# Side-chain swaps in a minibinder against an Enterocloster MazG-like protein

The binding site on this MazG-like family protein from Enterocloster poses a problem of mixed chemistry. Its largely helical surface places aliphatic and aromatic side chains beside acids and arginines, so a binder must cover nonpolar patches while accommodating charges that are costly to remove from water. The binder considered here is a helical miniprotein of 77 residues.

Target sequence (possibly one domain of the protein): MNRADWRRQARQRDRISQEIIHKAQQQLNDGRVEAMMVCMALGLHQEFGFDRDDCLRALRAVDSLMYPWIRGECSLEDMQRQVREEIGIEIRC

Starting binder: SAEAFRKIVDGMLERARAFLDEFKANHDQMSAEQRMKMQMGISFTLNLVKTLQLNSDDFNEEQYEEAEKLLKELGEQ

Structure prediction before any mutation:
Amino acid sequence: MNRADWRRQARQRDRISQEIIHKAQQQLNDGRVEAMMVCMALGLHQEFGFDRDDCLRALRAVDSLMYPWIRGECSLEDMQRQVREEIGIEIRC
Amino acid sequence: SAEAFRKIVDGMLERARAFLDEFKANHDQMSAEQRMKMQMGISFTLNLVKTLQLNSDDFNEEQYEEAEKLLKELGEQ
Repeated sequence: MNRADWRRQARQRDRISQEIIHKAQQQLNDGRVEAMMVCMALGLHQEFGFDRDDCLRALRAVDSLMYPWIRGECSLEDMQRQVREEIGIEIRC
Repeated sequence: SAEAFRKIVDGMLERARAFLDEFKANHDQMSAEQRMKMQMGISFTLNLVKTLQLNSDDFNEEQYEEAEKLLKELGEQ
């Protein structure tokens, strides 16, 4: 096997590895969303007695708040500041 | 009302479709952070549509199937 063959094989392995990593990241994000929704509904129900309509309304509110952040109209830092100022909680990851 | 609820879900699907179209057109040029935000946001909206339909008095199969179709399209990116 010459140098060119070795380099070609190495590039192919790198491309395959990146594809696998991207697909795994997508699956993790999908599962994280589902788990967060389930845990949020259970937490609100168990701690505050939210019923079905309360939980669905809360989830719709979360959905609406995500769009300005996704569009870059506000930063996560701005939202963290708002939570600290209005609710008194520091949320940083 | 059933009509008001249907319109709310249609609006959610329209927003999710618009973001999905933007993601499909531009994801290769997005930062890793922006790609994550788009994937999570679109997925949340579409899973919420499915959840709202599964818990409605009158299941709307067309809206549910549209959400599933869009989730599949997202996963193919």

All structures and changes in binding described here are computational predictions, and none has been checked by experiment. Each mutant is compared with the parent sequence, meaning the best design up to that point.

(1) The mutant p.Phe44Tyr/p.Asn55Glu alters two positions on binder helix 2. Phe44 lies against target Val33, Met37, Val62, Asp63 and Met66, and the backbone of Asn55 hydrogen-bonds to target Arg52. Predicted affinity is about the same, and the parent sequence is retained. Tyr44 adds a hydrogen bond to the backbone of target Leu59, while Glu55 adds a salt bridge to Arg52 and contact with target Leu56. The backbone of binder Gly41 also bonds to target Tyr67. These polar gains may only repay the cost of shedding water.

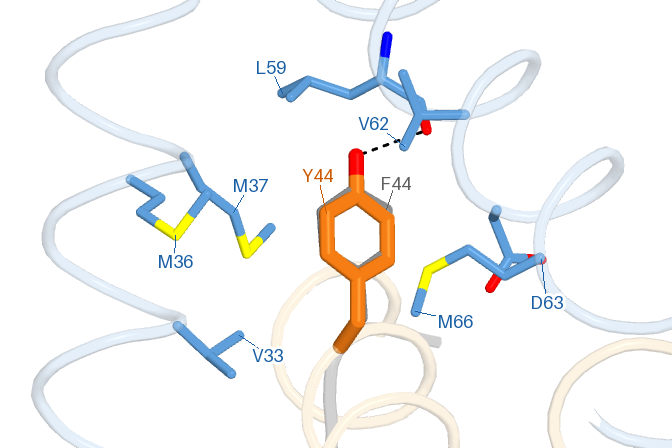
The p.Phe44Tyr swap, with the old side chain in gray, the new one in orange, and target residues including Met37, Leu59 and Met66 in blue. Throughout, dashed lines are the polar contacts of just the one model drawn; the text goes by what most predictions agree on, which may be fewer bonds.

(2) In p.Met40Leu, a helix 2 methionine resting on target Asn29 becomes leucine. The swap is predicted to be harmless but brings no advantage, so it is not kept. Leu40 only grazes target Val33 and Met66, and binder Phe44 now reaches the target's own Met40. One nonpolar side chain can apparently stand in for another here.

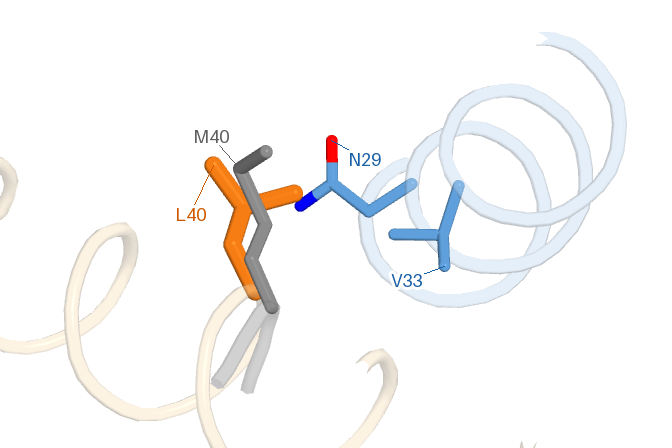
Binder swap p.Met40Leu near target Asn29 and Val33.

(3) The swap p.Phe44Trp enlarges the ring that sits among target Val33, Met37, Val62, Asp63 and Met66. This mutant ranks about level with the parent sequence, which stays. Trp44 additionally contacts target Met40 and Leu59, bonding to the latter's backbone, and binder Asn47 gains a hydrogen bond to target Asp30. The pocket seems to accept a larger aromatic group without rewarding it.

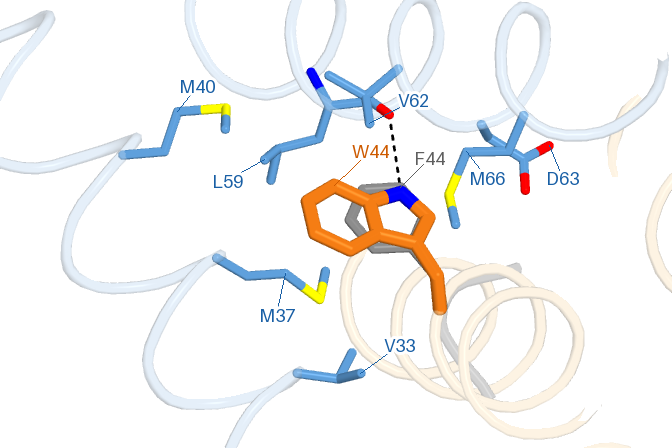
Binder swap p.Phe44Trp among target Val33, Met37, Met40, Leu59 and Met66.

(4) Two helix 2 residues change in p.Lys37Met/p.Leu48Gln. Lys37 touches target Trp69 and Ile70 and bonds to the Trp69 backbone, while Leu48 nestles against target Met37, Leu59, Arg60 and Asp63. Predicted affinity is lower, and both swaps are dropped. The complex cannot be modelled reliably, so the new contacts are unknown. Putting an amide where leucine covers nonpolar surface is a plausible cost, but the two effects cannot be separated.

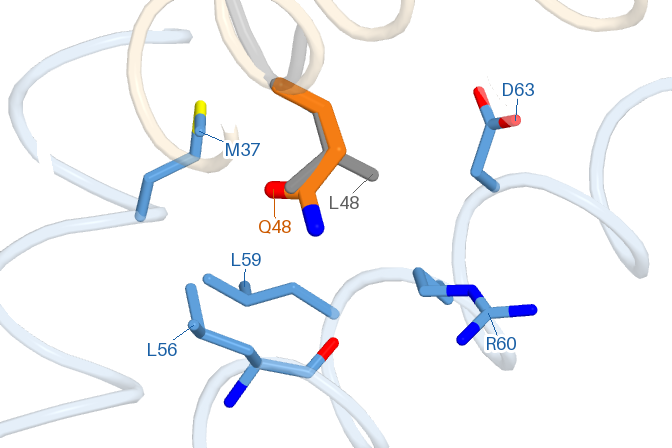
Binder swap p.Leu48Gln, laid onto the parent pose, with target Met37, Leu56, Leu59, Arg60 and Asp63.

(5) The mutant p.Lys37Ala/p.Phe44Tyr shortens the side chain beside target Trp69 and Ile70 and adds a hydroxyl to the ring facing target Val33, Met37 and Met66. It ranks better and becomes the parent sequence. Ala37 still touches Trp69, Tyr44 bonds to the backbone of target Leu59, and binder Glu33 gains hydrogen bonds to Trp69 and the backbone of target Leu76. Binder Arg15 trades its salt bridge with target Asp63 for a hydrogen bond to target Tyr67, and binder Leu52 leaves target Leu56. Because tyrosine brings no net gain in mutant 1, alanine may help by letting Glu33 approach, although neither swap is tested alone.

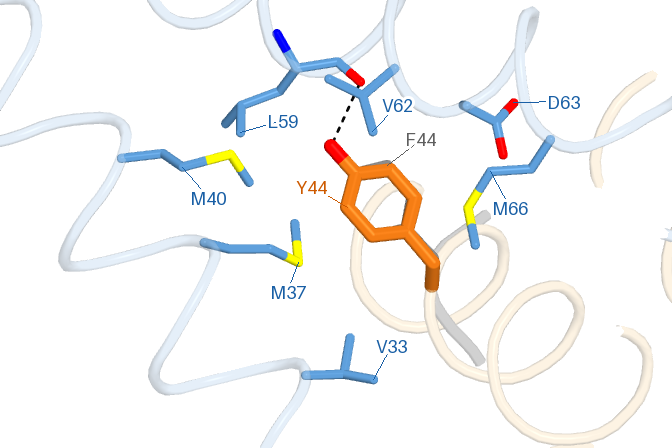
Binder swap p.Phe44Tyr among target Val33, Met37, Leu59, Val62, Asp63 and Met66.

(6) In p.Ala37Glu/p.Leu71Asn, the alanine against target Trp69 changes together with a helix 3 leucine that brushes target Asp30. The mutant ranks far worse and is discarded. No dependable binding geometry emerges. A charge beside the tryptophan may be unfavorable, and asparagine, a poor helix former, could unsettle the binder's fold.

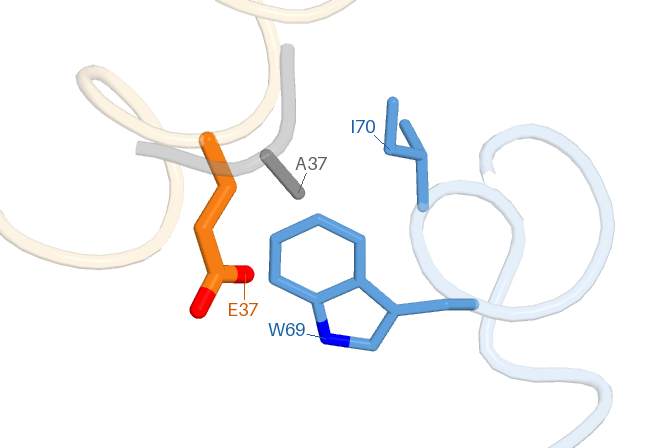
Binder swap p.Ala37Glu beside target Trp69 and Ile70.

(7) The single swap p.Ala37Glu replaces the same alanine on target Trp69 while leaving binder Leu71 intact. Predicted affinity is lower than for the parent sequence, so Ala37 stays. Glu37 still touches Trp69, but binder Glu33 loses both hydrogen bonds, and binder Arg15 and Leu52 revert to their starting contacts. Long charged side chains of either sign thus appear to hinder the fit that alanine allows. The larger loss in mutant 6 suggests that p.Leu71Asn does additional harm there.

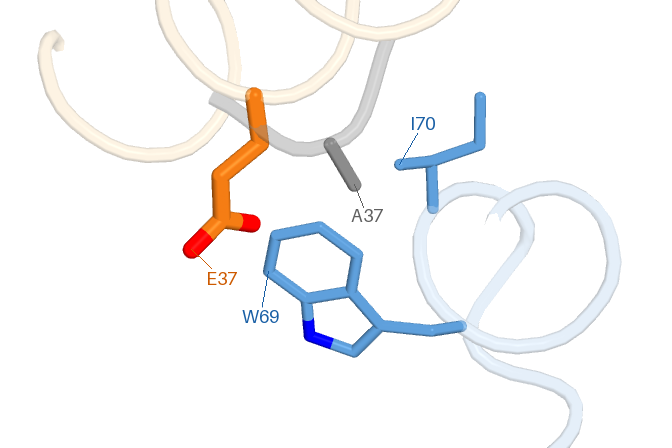
Binder swap p.Ala37Glu with target Trp69 and Ile70.

(8) On helix 1, p.Phe19Lys replaces a ring that lies across target Tyr67, Ile70 and Arg71. The swap is predicted to be harmful and is not kept. Lys19 retains only Ile70, binder Arg15 switches from Tyr67 back to target Asp63, and binder Leu74 loses target Gln26. Lysine probably covers this broad patch poorly, and its charge may be repelled by Arg71.

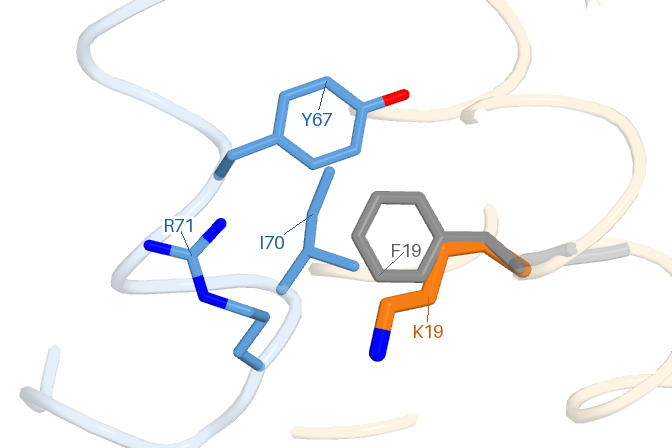
Binder swap p.Phe19Lys facing target Tyr67, Ile70 and Arg71.

(9) The swap p.Ser56Tyr enlarges a loop residue in marginal contact with target Arg52. The mutant ranks worse, leaving the parent sequence unchanged. Tyr56 reaches target Leu56, while binder Leu74 parts from target Gln26. These contacts do not clearly explain the result.

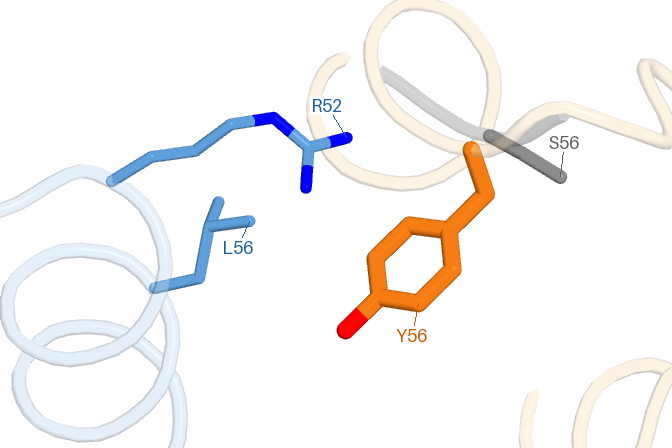
Binder swap p.Ser56Tyr near target Arg52 and Leu56.

(10) The mutant p.Ser43Asn/p.Asn47Phe alters adjacent turns of helix 2, where Ser43 hydrogen-bonds to target Asp30 and Asn47 touches target Met37. Together the swaps are predicted to be harmful, and neither is carried forward. Asn43 keeps the bond and lies against Asp30 and target Val33, while Phe47 contacts target Glu34 and Met37. Binder Leu74 again loses target Gln26. The ring may screen Glu34 from water without offering a polar partner, though either swap could be responsible.

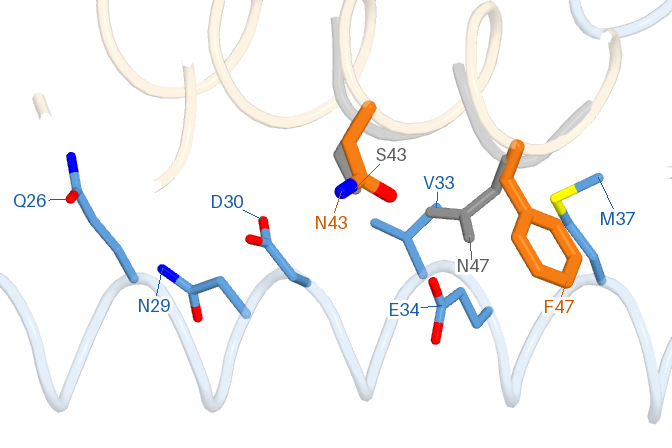
Binder swaps p.Ser43Asn/p.Asn47Phe opposite target Asp30, Val33, Glu34 and Met37.

(11) With p.Met40Asn, a short amide replaces a methionine that now only skims target Asn29, Val33, Met66 and Trp69. Predicted affinity is lower, and methionine is retained. The mutant's placement on the target is uncertain. Since leucine is tolerated in mutant 2, this position probably needs nonpolar bulk or helix-forming tendency more than any particular contact.

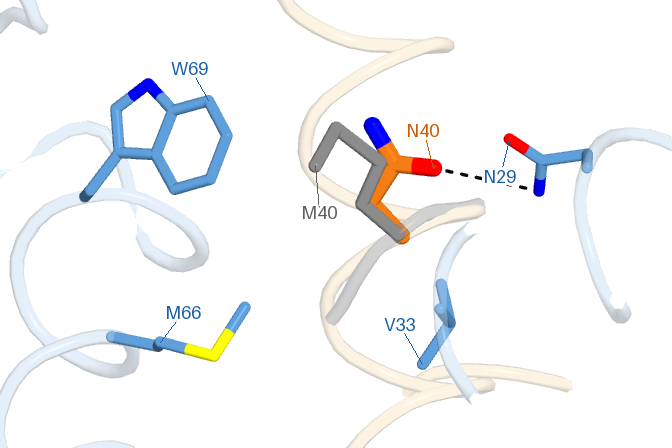
Binder swap p.Met40Asn with target Asn29, Val33, Met66 and Trp69.

(12) The swap p.Asn47Met puts a flexible nonpolar chain in place of the amide touching target Met37. This mutant ranks worse and is set aside. Without a trustworthy model of the complex the cause is unclear, but methionine has little to offer the nearby target acids Asp30 and Glu34.

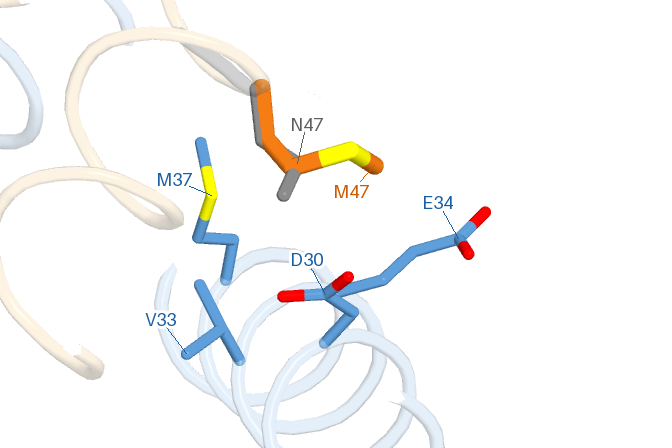
Binder swap p.Asn47Met, laid onto the parent pose, with target Asp30, Val33, Glu34 and Met37.

(13) In p.Tyr44Val, valine replaces the residue that contacts target Val33, Met37, Leu59, Val62, Asp63 and Met66 and bonds to the Leu59 backbone. Predicted affinity is far lower, so Tyr44 remains. No convincing bound arrangement is found. Phenylalanine, tyrosine and tryptophan are all accepted here, which suggests that valine is too small to fill the pocket. Its branching near the backbone may also disfavor the helix.

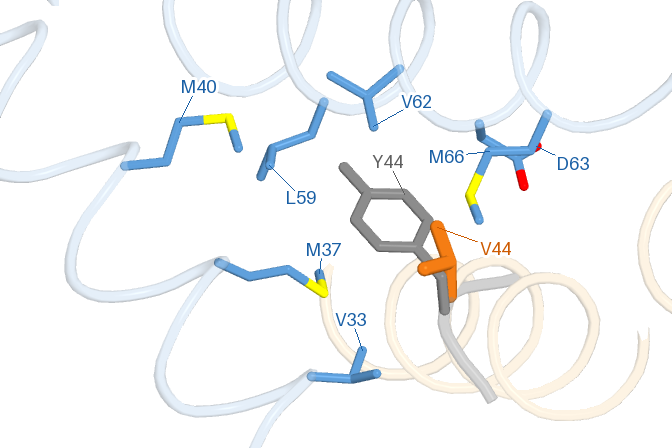
Binder swap p.Tyr44Val among target Val33, Met37, Leu59, Val62, Asp63 and Met66.

(14) The swap p.Asn47Lys puts a long basic chain in place of the amide touching target Met37. It is predicted to be helpful and enters the parent sequence. Lys47 runs along target Val33 and Met37 and forms salt bridges with target Asp30 and Glu34, although binder Leu74 loses target Gln26. Methionine has a similar shape yet ranks worse than asparagine, so the positive charge is the likely source of the gain.

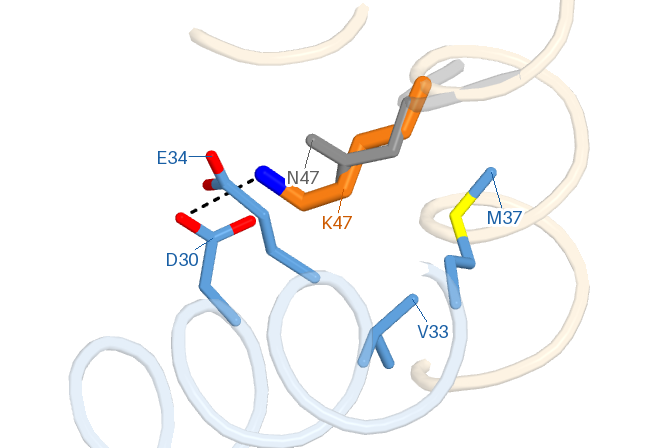
Binder swap p.Asn47Lys with target Asp30, Val33, Glu34 and Met37.

(15) On helix 1, p.Ile8Glu changes an isoleucine that makes only glancing contact with target Arg60. Predicted affinity is higher, and the swap is carried forward. Glu8 lies against Arg60 and forms a salt bridge with it, probably supplying a complementary charge where a hydrocarbon contributes little.

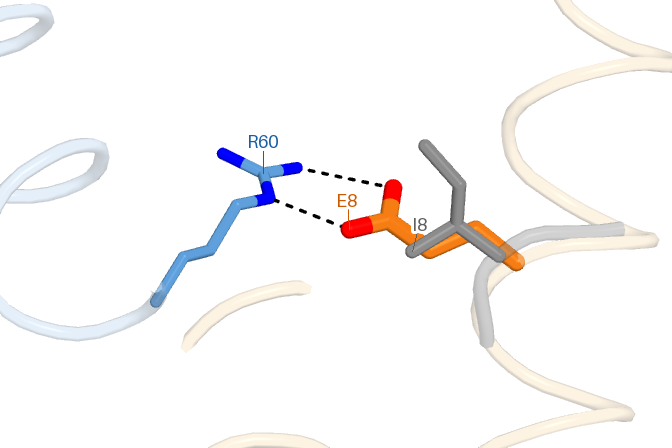
Binder swap p.Ile8Glu beside target Arg60.

(16) The swap p.Lys47Arg exchanges the lysine that bridges target Asp30 and Glu34 and rests on target Val33 and Met37. Predicted affinity is essentially unchanged, and the parent sequence keeps lysine. Arg47 preserves both salt bridges and both nonpolar contacts, while binder Glu33 loses touch with target Ser75. Either long cation seems to suit this acidic pair.

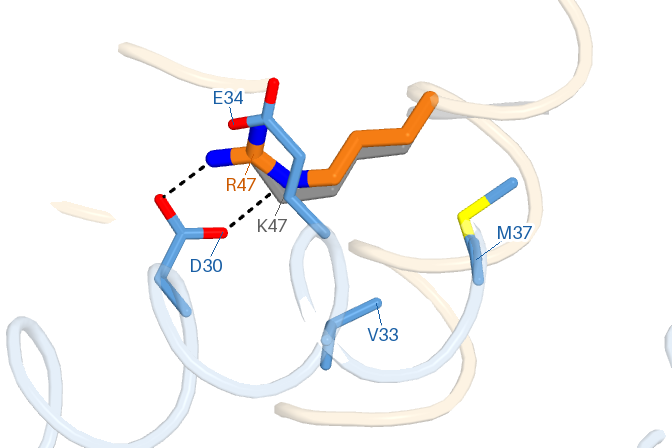
Binder swap p.Lys47Arg with target Asp30, Val33, Glu34 and Met37.

The best design overall is mutant 15, which carries p.Ile8Glu/p.Lys37Ala/p.Phe44Tyr/p.Asn47Lys and ranks far better than the starting binder.

Final sequence: SAEAFRKEVDGMLERARAFLDEFKANHDQMSAEQRMAMQMGISYTLKLVKTLQLNSDDFNEEQYEEAEKLLKELGEQ

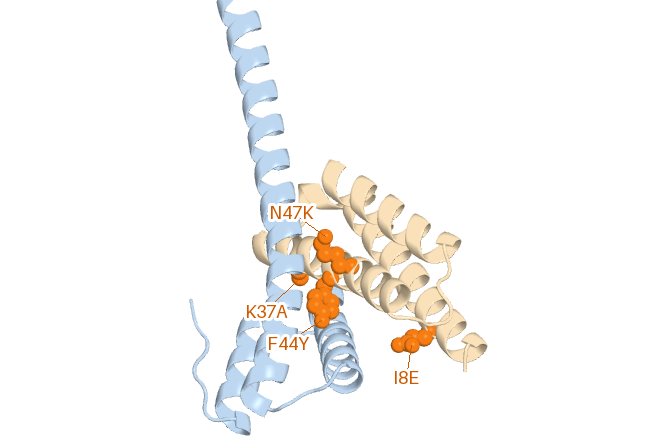
The whole final complex, with the target in pale blue, the binder in pale orange, and side chains that differ from the start as orange spheres.

The predictions favor an interface built on binder helix 2, with an aromatic residue at position 44 filling the pocket around target Val33, Met37, Leu59, Val62 and Met66. In the final model, binder Leu48 extends this nonpolar contact and binder Thr45 bonds to target Asp63. Phenylalanine at binder position 19 suits target Tyr67, Ile70 and Arg71, and a small residue at binder position 37 appears to let Glu33 bond to target Trp69 and Leu76. Around these contacts, complementary charges are favored: lysine or arginine at binder position 47 for target Asp30 and Glu34, and glutamate at position 8 for target Arg60.

On the binder, the predictions argue against shrinking residue 44 to valine, placing glutamate at 37 or lysine at 19, making 47 nonpolar, or putting tyrosine at loop position 56. Position 40 is best left as methionine or leucine, and paired swaps suggest, less firmly, keeping the leucines at 48 and 71. Extra contacts alone do not ensure higher predicted affinity, which appears to depend on matching each side chain's size and charge to the patch it faces.